Biochemist: The site on actinodefensin-associated protein B mixes nonpolar side chains with acidic ones, along strands flanked by loops and helices. How does a nanobody cover the greasy parts while accommodating the charges?

The target is: MTGGPVSRPAGSPLRLAPHVTYTSLPHGGGVLVNGVTLEVAECGEYHSRIIDRLLVRGMPDPQDIPAARAVCEELIHGGWLTVSLPDL

The starting nanobody is: QVQLVESGGGLVQAGGSLRLSCTASGRTFNIILMAWFRQAPGKERDRVSAILIINDRTWYHDSVKGRFTISRDNAKNTVYLQMNSLKPEDTAVYYCAATGLDGSRIGERYDYWGQGTQVTVSS

Here is the predicted structure of the unmutated complex.
């Protein structure tokens, strides 16, 4: 139950939103595609390094890396990332 | 700057086939994704299919899966839409669209659009 005031829960993992794919580009950067809507977002090299880390190692707590938090919030707002639901 | 030109539209009976082509010219080495959209009279433009240039990953709207195939010829900067088992509801203007690297920031859009090609499927 999450009825109280919410700062982002520490340690909640992020993942690509449903039907979203990410592809790294050979010269840096990457592209996100929503396979249902066909919306596309181009990511610069900085954003791509954050996404790569998220996809390979799991997301570190974004609050420990303030610039990474801003990128993650932007991607969540745009519908490209979502918070993983806990296994129950 | 990229220009996209569609071709291959026309009139066809239901159950028939057409192949659309979209040829890109100009600064095409930055194109990363190409897609087909369609707009029927009085309706909003809707997605049809897309192909990612680096690895040929494809996507299809559920209404065309199994009937339409997107493909490309990298040597000719051309993307194709093979449309089989056409239905009257496939009648629309079909647009080619592309997105390329601009290197700046997260953005969602298809930067380049063709003029469209009419597909009419008669009963």
């Amino acid at each position: 139950m999450t009825g109280g005031p919410v700062s982002r829960p520490a340690g909640s993992p992020l993942r690509l939103a449903p039907h979203v794919t990410y592809t790294s580009l050979p010269h840096g950067g990457g592209v996100l595609v929503n396979g249902v809507t066909l919306e596309v977002a181009e990511c610069g090299e900085y954003h791509s390094r954050i996404i790569d880390r998220l996809l390979v190692r799991g997301m570190p707590d974004p609050q420990d890396i303030p610039a990474a938090r801003a990128v993650c919030e932007e991607l969540i707002h745009g519908g490209w990332l979502t918070v993983s639901l806990p296994d129950l | 700057q990229v220009q996209l030109v569609e071709s291959g539209g026309g009139l066809v009976q239901a159950g028939g086939s057409l192949r659309l082509s979209c040829t890109a010219s100009g600064r095409t080495f930055n194109i990363i994704l190409m897609a087909w959209f369609r707009q029927a009279p009085g309706k909003e433009r809707d997605r049809v299919s897309a192909i990612l240039i680096i690895n040929d990953r494809t996507w299809y709207h559920d209404s065309v899966k199994g009937r339409f195939t997107i493909s490309r010829d990298n040597a000719k900067n051309t993307v194709y839409l093979q449309m089989n088992s056409l239905k009257p509801e496939d009648t629309a203007v079909y647009y080619c669209a592309a997105t390329g690297l601009d290197g700046s920031r997260i953005g969602e859009r298809y930067d380049y659009w063709g003029q469209g090609t009419q597909v009419t499927v008669s009963s």

Structural biologist: All the structures and binding effects here are predictions from modelled interfaces, not measurements. We number each chain sequentially, without an antibody scheme. Each step is compared with the parent sequence, meaning the best design so far.

Biochemist: Is I106R, in the nanobody's CDR3, favourable for binding?

Structural biologist: No, it is predicted to be unfavourable. The isoleucine packs against the target's C43, H47 and L75, whereas the arginine variant has no reliable pose. A charged group probably suits that largely nonpolar patch poorly.

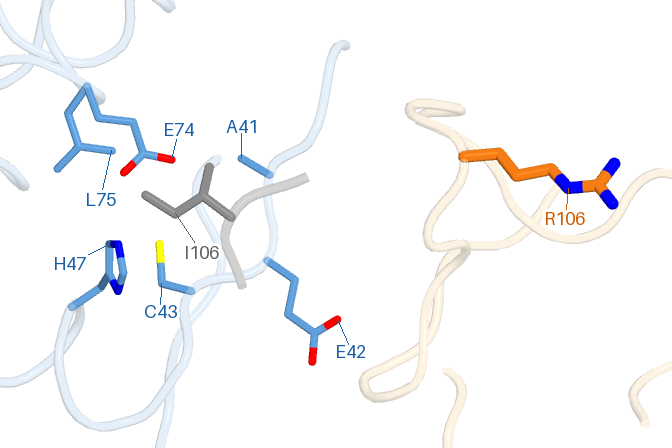
I106R overlaid on the parent pose near target C43, H47 and L75, with the old side chain gray, the new one orange and target residues blue. These views use one predicted model apiece and draw its polar contacts as dashes; the discussion ignores those that don't recur across predictions.

Biochemist: Does I106H outperform the parent sequence?

Structural biologist: No, it underperforms in the prediction, again without a dependable pose. Histidine is shorter than arginine and usually neutral, so both results suggest that this patch prefers an aliphatic side chain to a polar one.

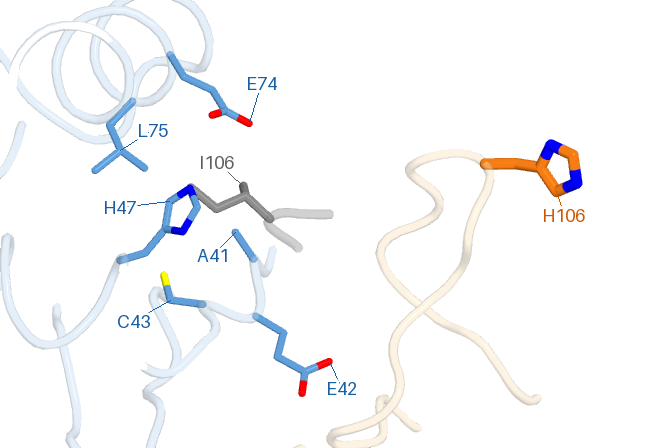
I106H overlaid on the parent pose near target C43, H47 and L75.

Biochemist: With G107Y and R109G together in CDR3, is binding stronger or weaker?

Structural biologist: Weaker, as modelled. Both original residues only graze the target's V40, with G107 also near A41 and E42. The variant's placement is uncertain, so contacts don't explain the loss, and neither replacement can be singled out.

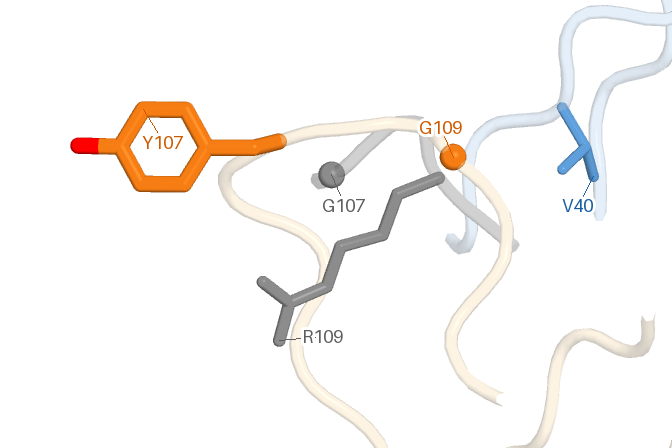
G107Y and R109G overlaid on the parent pose beside target V40.

Biochemist: Does I32F, in CDR1, reduce the hold on the target?

Structural biologist: Yes, the predicted hold is reduced. The isoleucine rests on the target's L25 and V31, and with phenylalanine no convincing pose emerges. The ring is nonpolar too, but may be too bulky there.

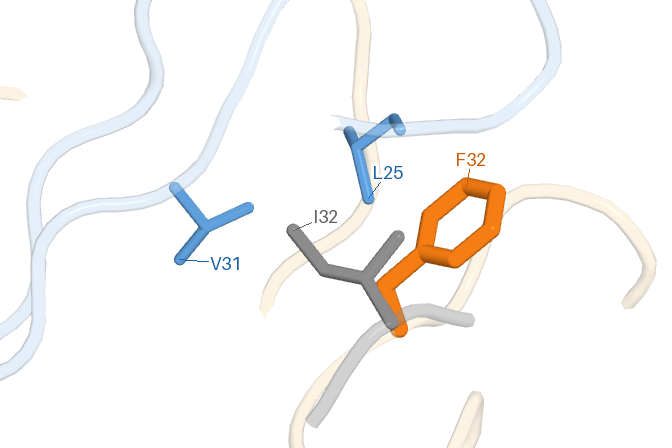
I32F beside target L25 and V31.

Biochemist: Is L101K, in CDR3, a favourable change?

Structural biologist: Yes, it is computed to be favourable, and it enters the parent sequence. Leucine packs on the target's L25 and E42. Lysine keeps the L25 contact and hydrogen-bonds to the backbone of target G28, so its hydrocarbon stem plausibly stands in for leucine while its amine adds an anchor. Meanwhile, nanobody E108 trades contact with target W80 for E39.

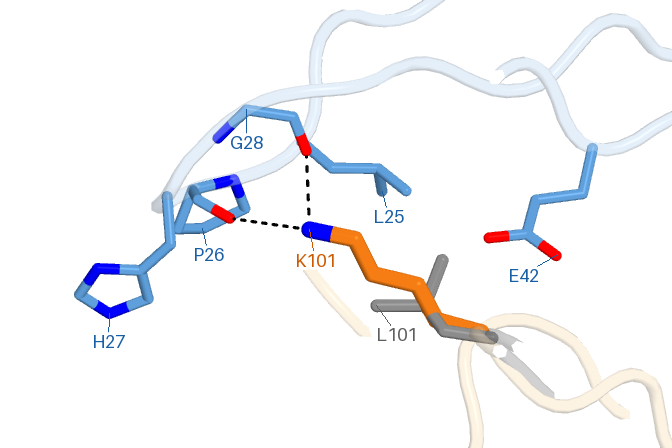
L101K with target L25, G28 and E42.

Biochemist: Does S104T, also in CDR3, outperform this new parent?

Structural biologist: No, they are predicted to perform alike. Serine skims the target's E42 and G44, and threonine only E42, so the extra methyl apparently finds little to cover. Nanobody E108 loses its E39 contact. We keep serine.

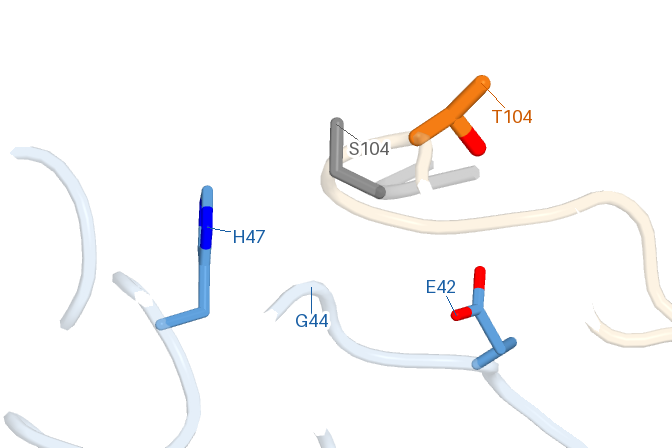
S104T near target E42 and G44.

Biochemist: Stronger or weaker with G103N, next door?

Structural biologist: Neither; predicted binding is about equal, and glycine stays. Both residues hydrogen-bond to the target's E42 through their backbone, which asparagine can supply just as glycine does.

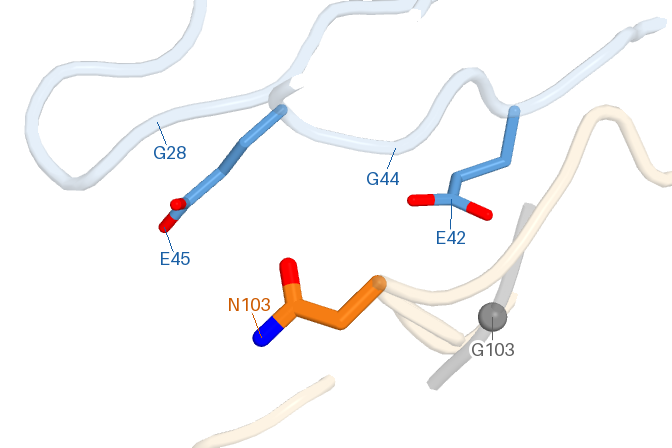
G103N near target E42, G44 and E45.

Biochemist: Do T99V and E108V together, both in CDR3, reduce the hold?

Structural biologist: No, the modelled hold becomes firmer, and both are carried forward. Position 99 still packs on the target's V40, now with a methyl in place of a hydroxyl. Position 108 still touches target E39, but no longer sets one negative charge against another. Nanobody L33 gains contact with V40, while R109 loses a backbone hydrogen bond to it. Better nonpolar packing and less repulsion are both plausible, but the credit belongs to the pair.

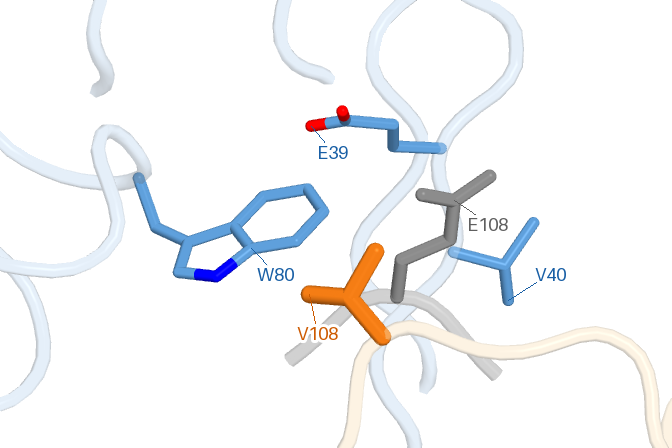
E108V with target E39, V40 and W80.

Biochemist: Is I54S, in CDR2, favourable?

Structural biologist: It is predicted to be neutral, so isoleucine remains. Serine still packs against the target's P26, which suggests that this contact doesn't need a large hydrophobic group.

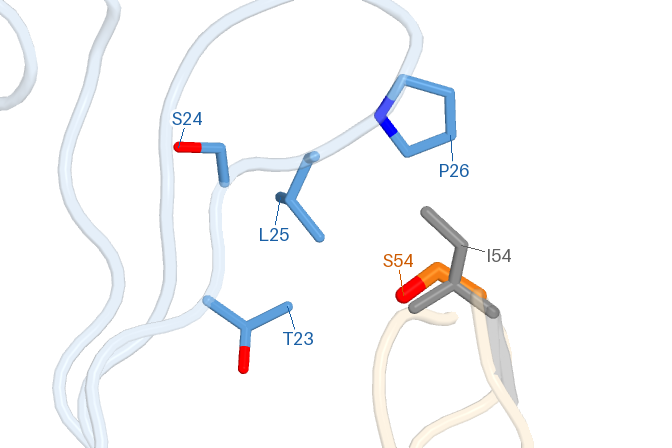
I54S beside target L25 and P26.

Biochemist: Does L52V in CDR2, combined with G107F, outperform the parent sequence?

Structural biologist: No, it underperforms by a large margin in the prediction. Leucine packs on the target's T23 and V31, while the shorter valine hardly reaches T23 and V33. Phenylalanine at 107 merely brushes V40, A41 and E42 on the target. Lost packing could be responsible, but so could the ring, since the earlier variant with an aromatic at 107 also falls behind.

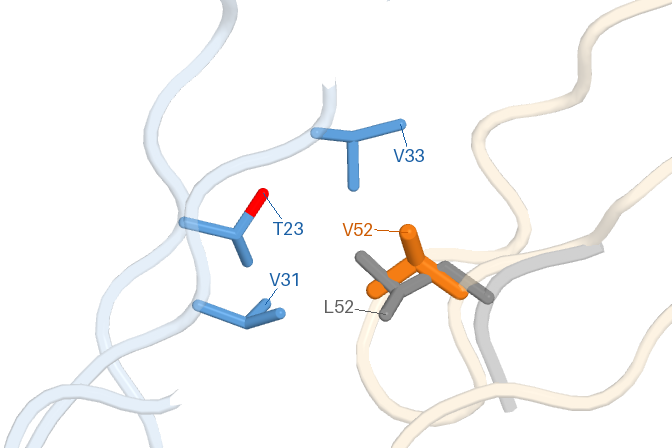
L52V with target T23, V31 and V33.

Biochemist: Is binding stronger or weaker with R105K, in CDR3?

Structural biologist: Neither; it is computed to be about equal, and the parent stands. Arginine makes only glancing contact with the target's E42, and lysine with E42 and C43. One long, positive side chain replaces another, with neither forming a salt bridge.

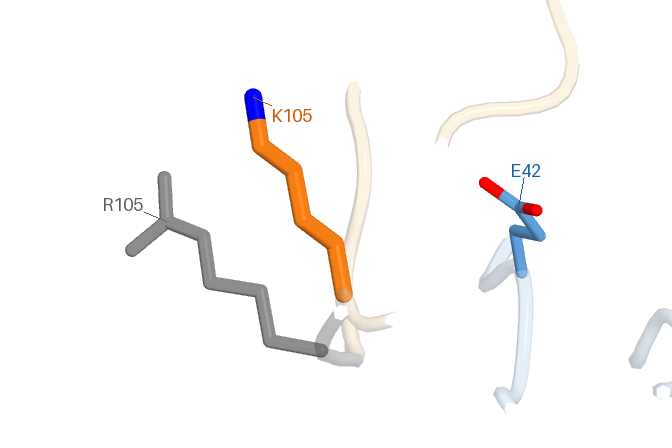
R105K near target E42.

Biochemist: Does R105G reduce the hold?

Structural biologist: No, the predicted hold becomes firmer, and G105 joins the parent sequence. Where arginine only skims E42, glycine forms a backbone-to-backbone hydrogen bond with the target's G44. Nanobody G107 gains a similar bond with E42, and V108 packs on A41, although A50 loses contact with target L38 and K101 with E42. I infer that glycine's flexibility lets the loop settle along the target's backbone, as neither long side chain does.

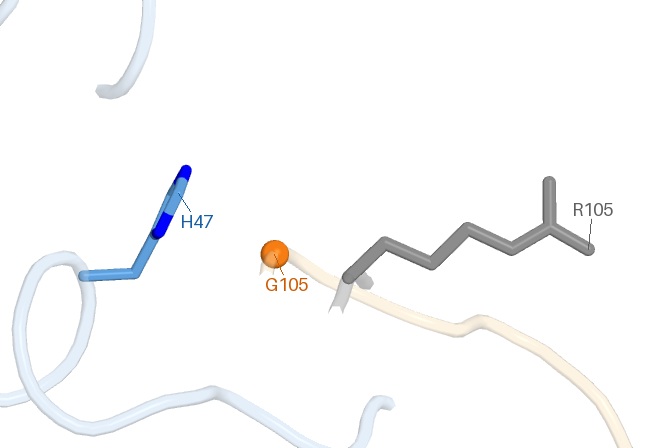
R105G near target H47.

Biochemist: Are D102S and G107K together, both in CDR3, favourable?

Structural biologist: They are neutral in the prediction and aren't retained. Serine preserves the backbone hydrogen bond from 102 to the target's E42, adds a side-chain bond and removes a nearby like charge. Lysine keeps the backbone bond at 107 and packs on E42. Nanobody V108, however, loses contact with target W80.

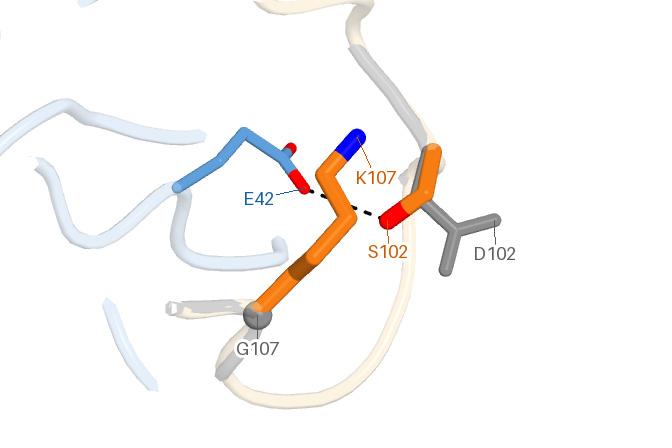
G107K and D102S around target E42.

Biochemist: Does G107K alone outperform the parent?

Structural biologist: No, their computed binding is alike, so G107 stays. The backbone bond to E42 persists, lysine lies against that glutamate, and nanobody I106 gains contact with target E74. Evidently this position can accept a flexible side chain, though the extra contacts bring no clear benefit.

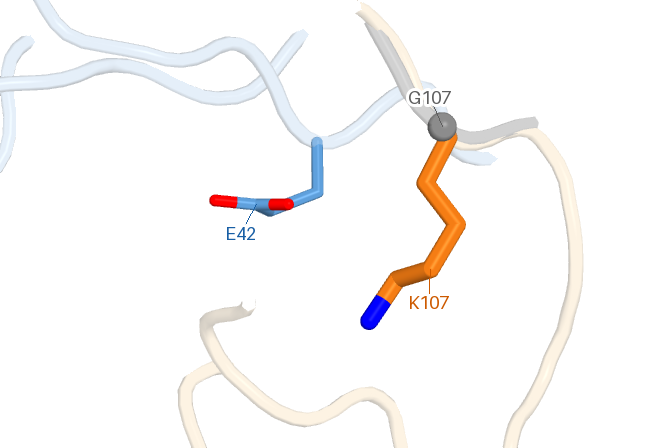
G107K beside target E42.

Biochemist: And D102S alone: stronger or weaker?

Structural biologist: Neither; about equal as modelled, and aspartate stays. Serine again swaps a like-charge encounter for a hydrogen bond to the target's E42, but nanobody G103 loses its backbone bond to the same residue. The gain and loss may cancel.

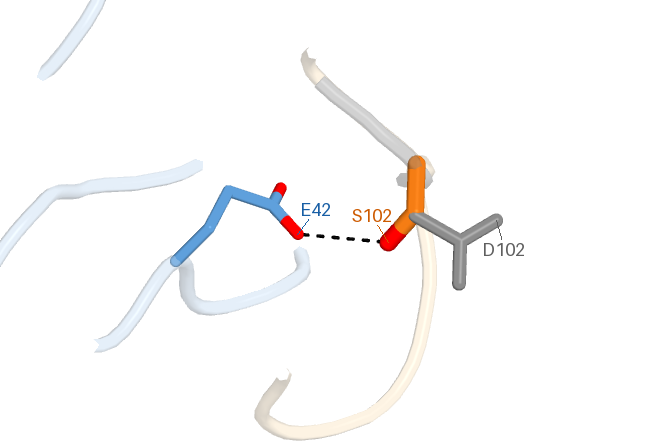
D102S beside target E42.

Biochemist: Does combining I32V with D102S reduce the hold?

Structural biologist: No, the predicted hold is essentially unaffected, and the parent is unchanged. Valine keeps the target's L25 and V31 but gives up E42, which nanobody V99 now touches. S102 makes the same trade as before. Since D102S alone is neutral, position 32 seems to tolerate a smaller aliphatic residue better than a ring.

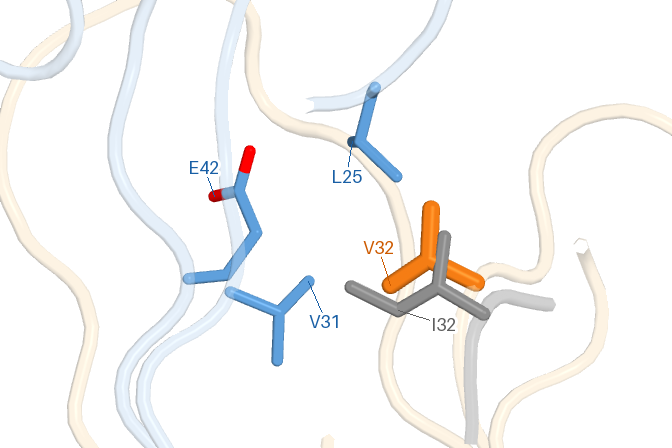
I32V with target L25, V31 and E42.

Biochemist: Is S104N favourable?

Structural biologist: It is predicted to be neither favourable nor harmful, so serine remains. Like serine, asparagine lies at the fringe of the target's E42 and G44. Together with the threonine result, that suggests little depends on this side chain.

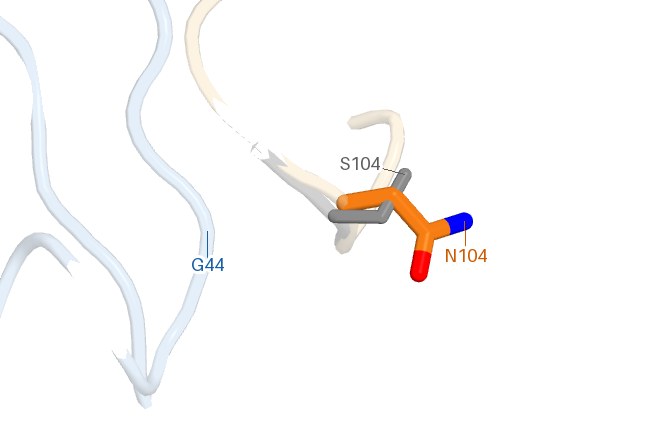
S104N near target G44.

Biochemist: Does G100D, in CDR3, outperform the parent sequence?

Structural biologist: No, they perform alike in the prediction, and we keep glycine. Either residue scarcely meets the target's E42, so the added charge is probably too far away to matter.

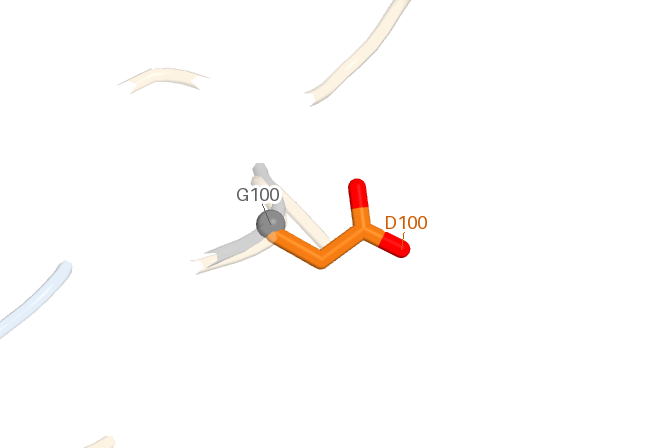
G100D, with no target residue close enough to be drawn.

Biochemist: Is binding stronger or weaker with Y110A, in CDR3?

Structural biologist: Weaker, by prediction, so tyrosine stays. It hydrogen-bonds to the backbone of the target's L38 and packs on V40, while alanine makes no lasting contact. Nanobody R47, in the framework, also loses its bond to the V36 backbone and its packing on T37, and W59 in CDR2 loses G35. The tyrosine appears to steady that whole side of the interface.

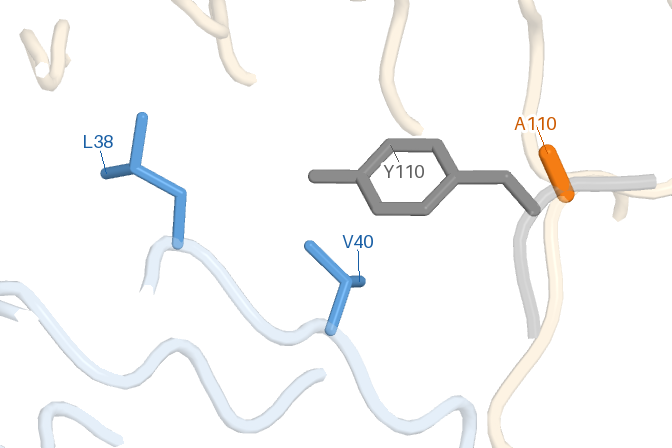
Y110A with target L38 and V40.

Biochemist: Which design comes out best overall?

Structural biologist: The one carrying T99V, L101K, R105G and E108V. It is predicted to bind far better than the starting nanobody, although confidence in its modelled interface is only moderate.

Its sequence is: QVQLVESGGGLVQAGGSLRLSCTASGRTFNIILMAWFRQAPGKERDRVSAILIINDRTWYHDSVKGRFTISRDNAKNTVYLQMNSLKPEDTAVYYCAAVGKDGSGIGVRYDYWGQGTQVTVSS

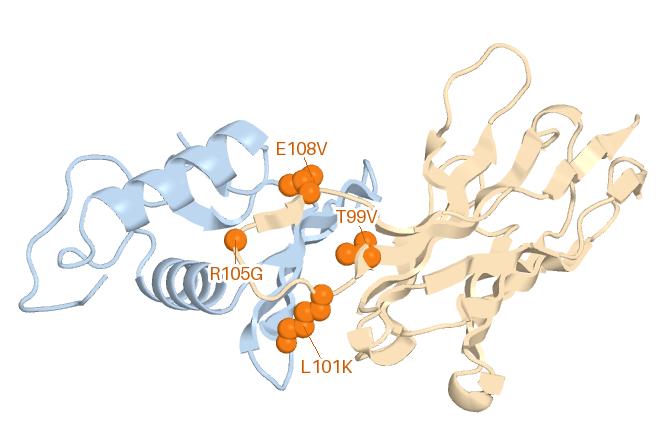
The final complex, with the target pale blue, the nanobody pale orange and side chains that differ from the start as orange spheres.

Biochemist: What does this target want from a binder?

Structural biologist: The predictions favour nonpolar packing combined with hydrogen bonds to the target's backbone. On the nanobody, that means a modest aliphatic residue at 32 against L25 and V31, isoleucine at 106 against H47 and L75, and tyrosine at 110 against L38 and V40. Lysine suits 101, where it both covers L25 and reaches the G28 backbone. The valines at 99 and 108 are favoured as a pair, packing on V40 and on A41 and W80, respectively.

Glycine at 105 appears to help CDR3 follow the target's main chain: in the final model, nanobody residues 105, 107 and 109 bond backbone to backbone with G44, E42 and V40. R109 also forms a salt bridge with E42. Nanobody L33, R47, L52 and W59 contribute further contacts, though none is tested alone.

The predictions argue against arginine or histidine at 106, phenylalanine at 32 and alanine at 110. Shortening L52, removing R109 and putting an aromatic at 107 are suspect too, but only on evidence from paired replacements. Positions 54, 100 and 102 to 104 tolerate the replacements tried, and an extra side-chain contact with E42 is not enough by itself to improve predicted binding.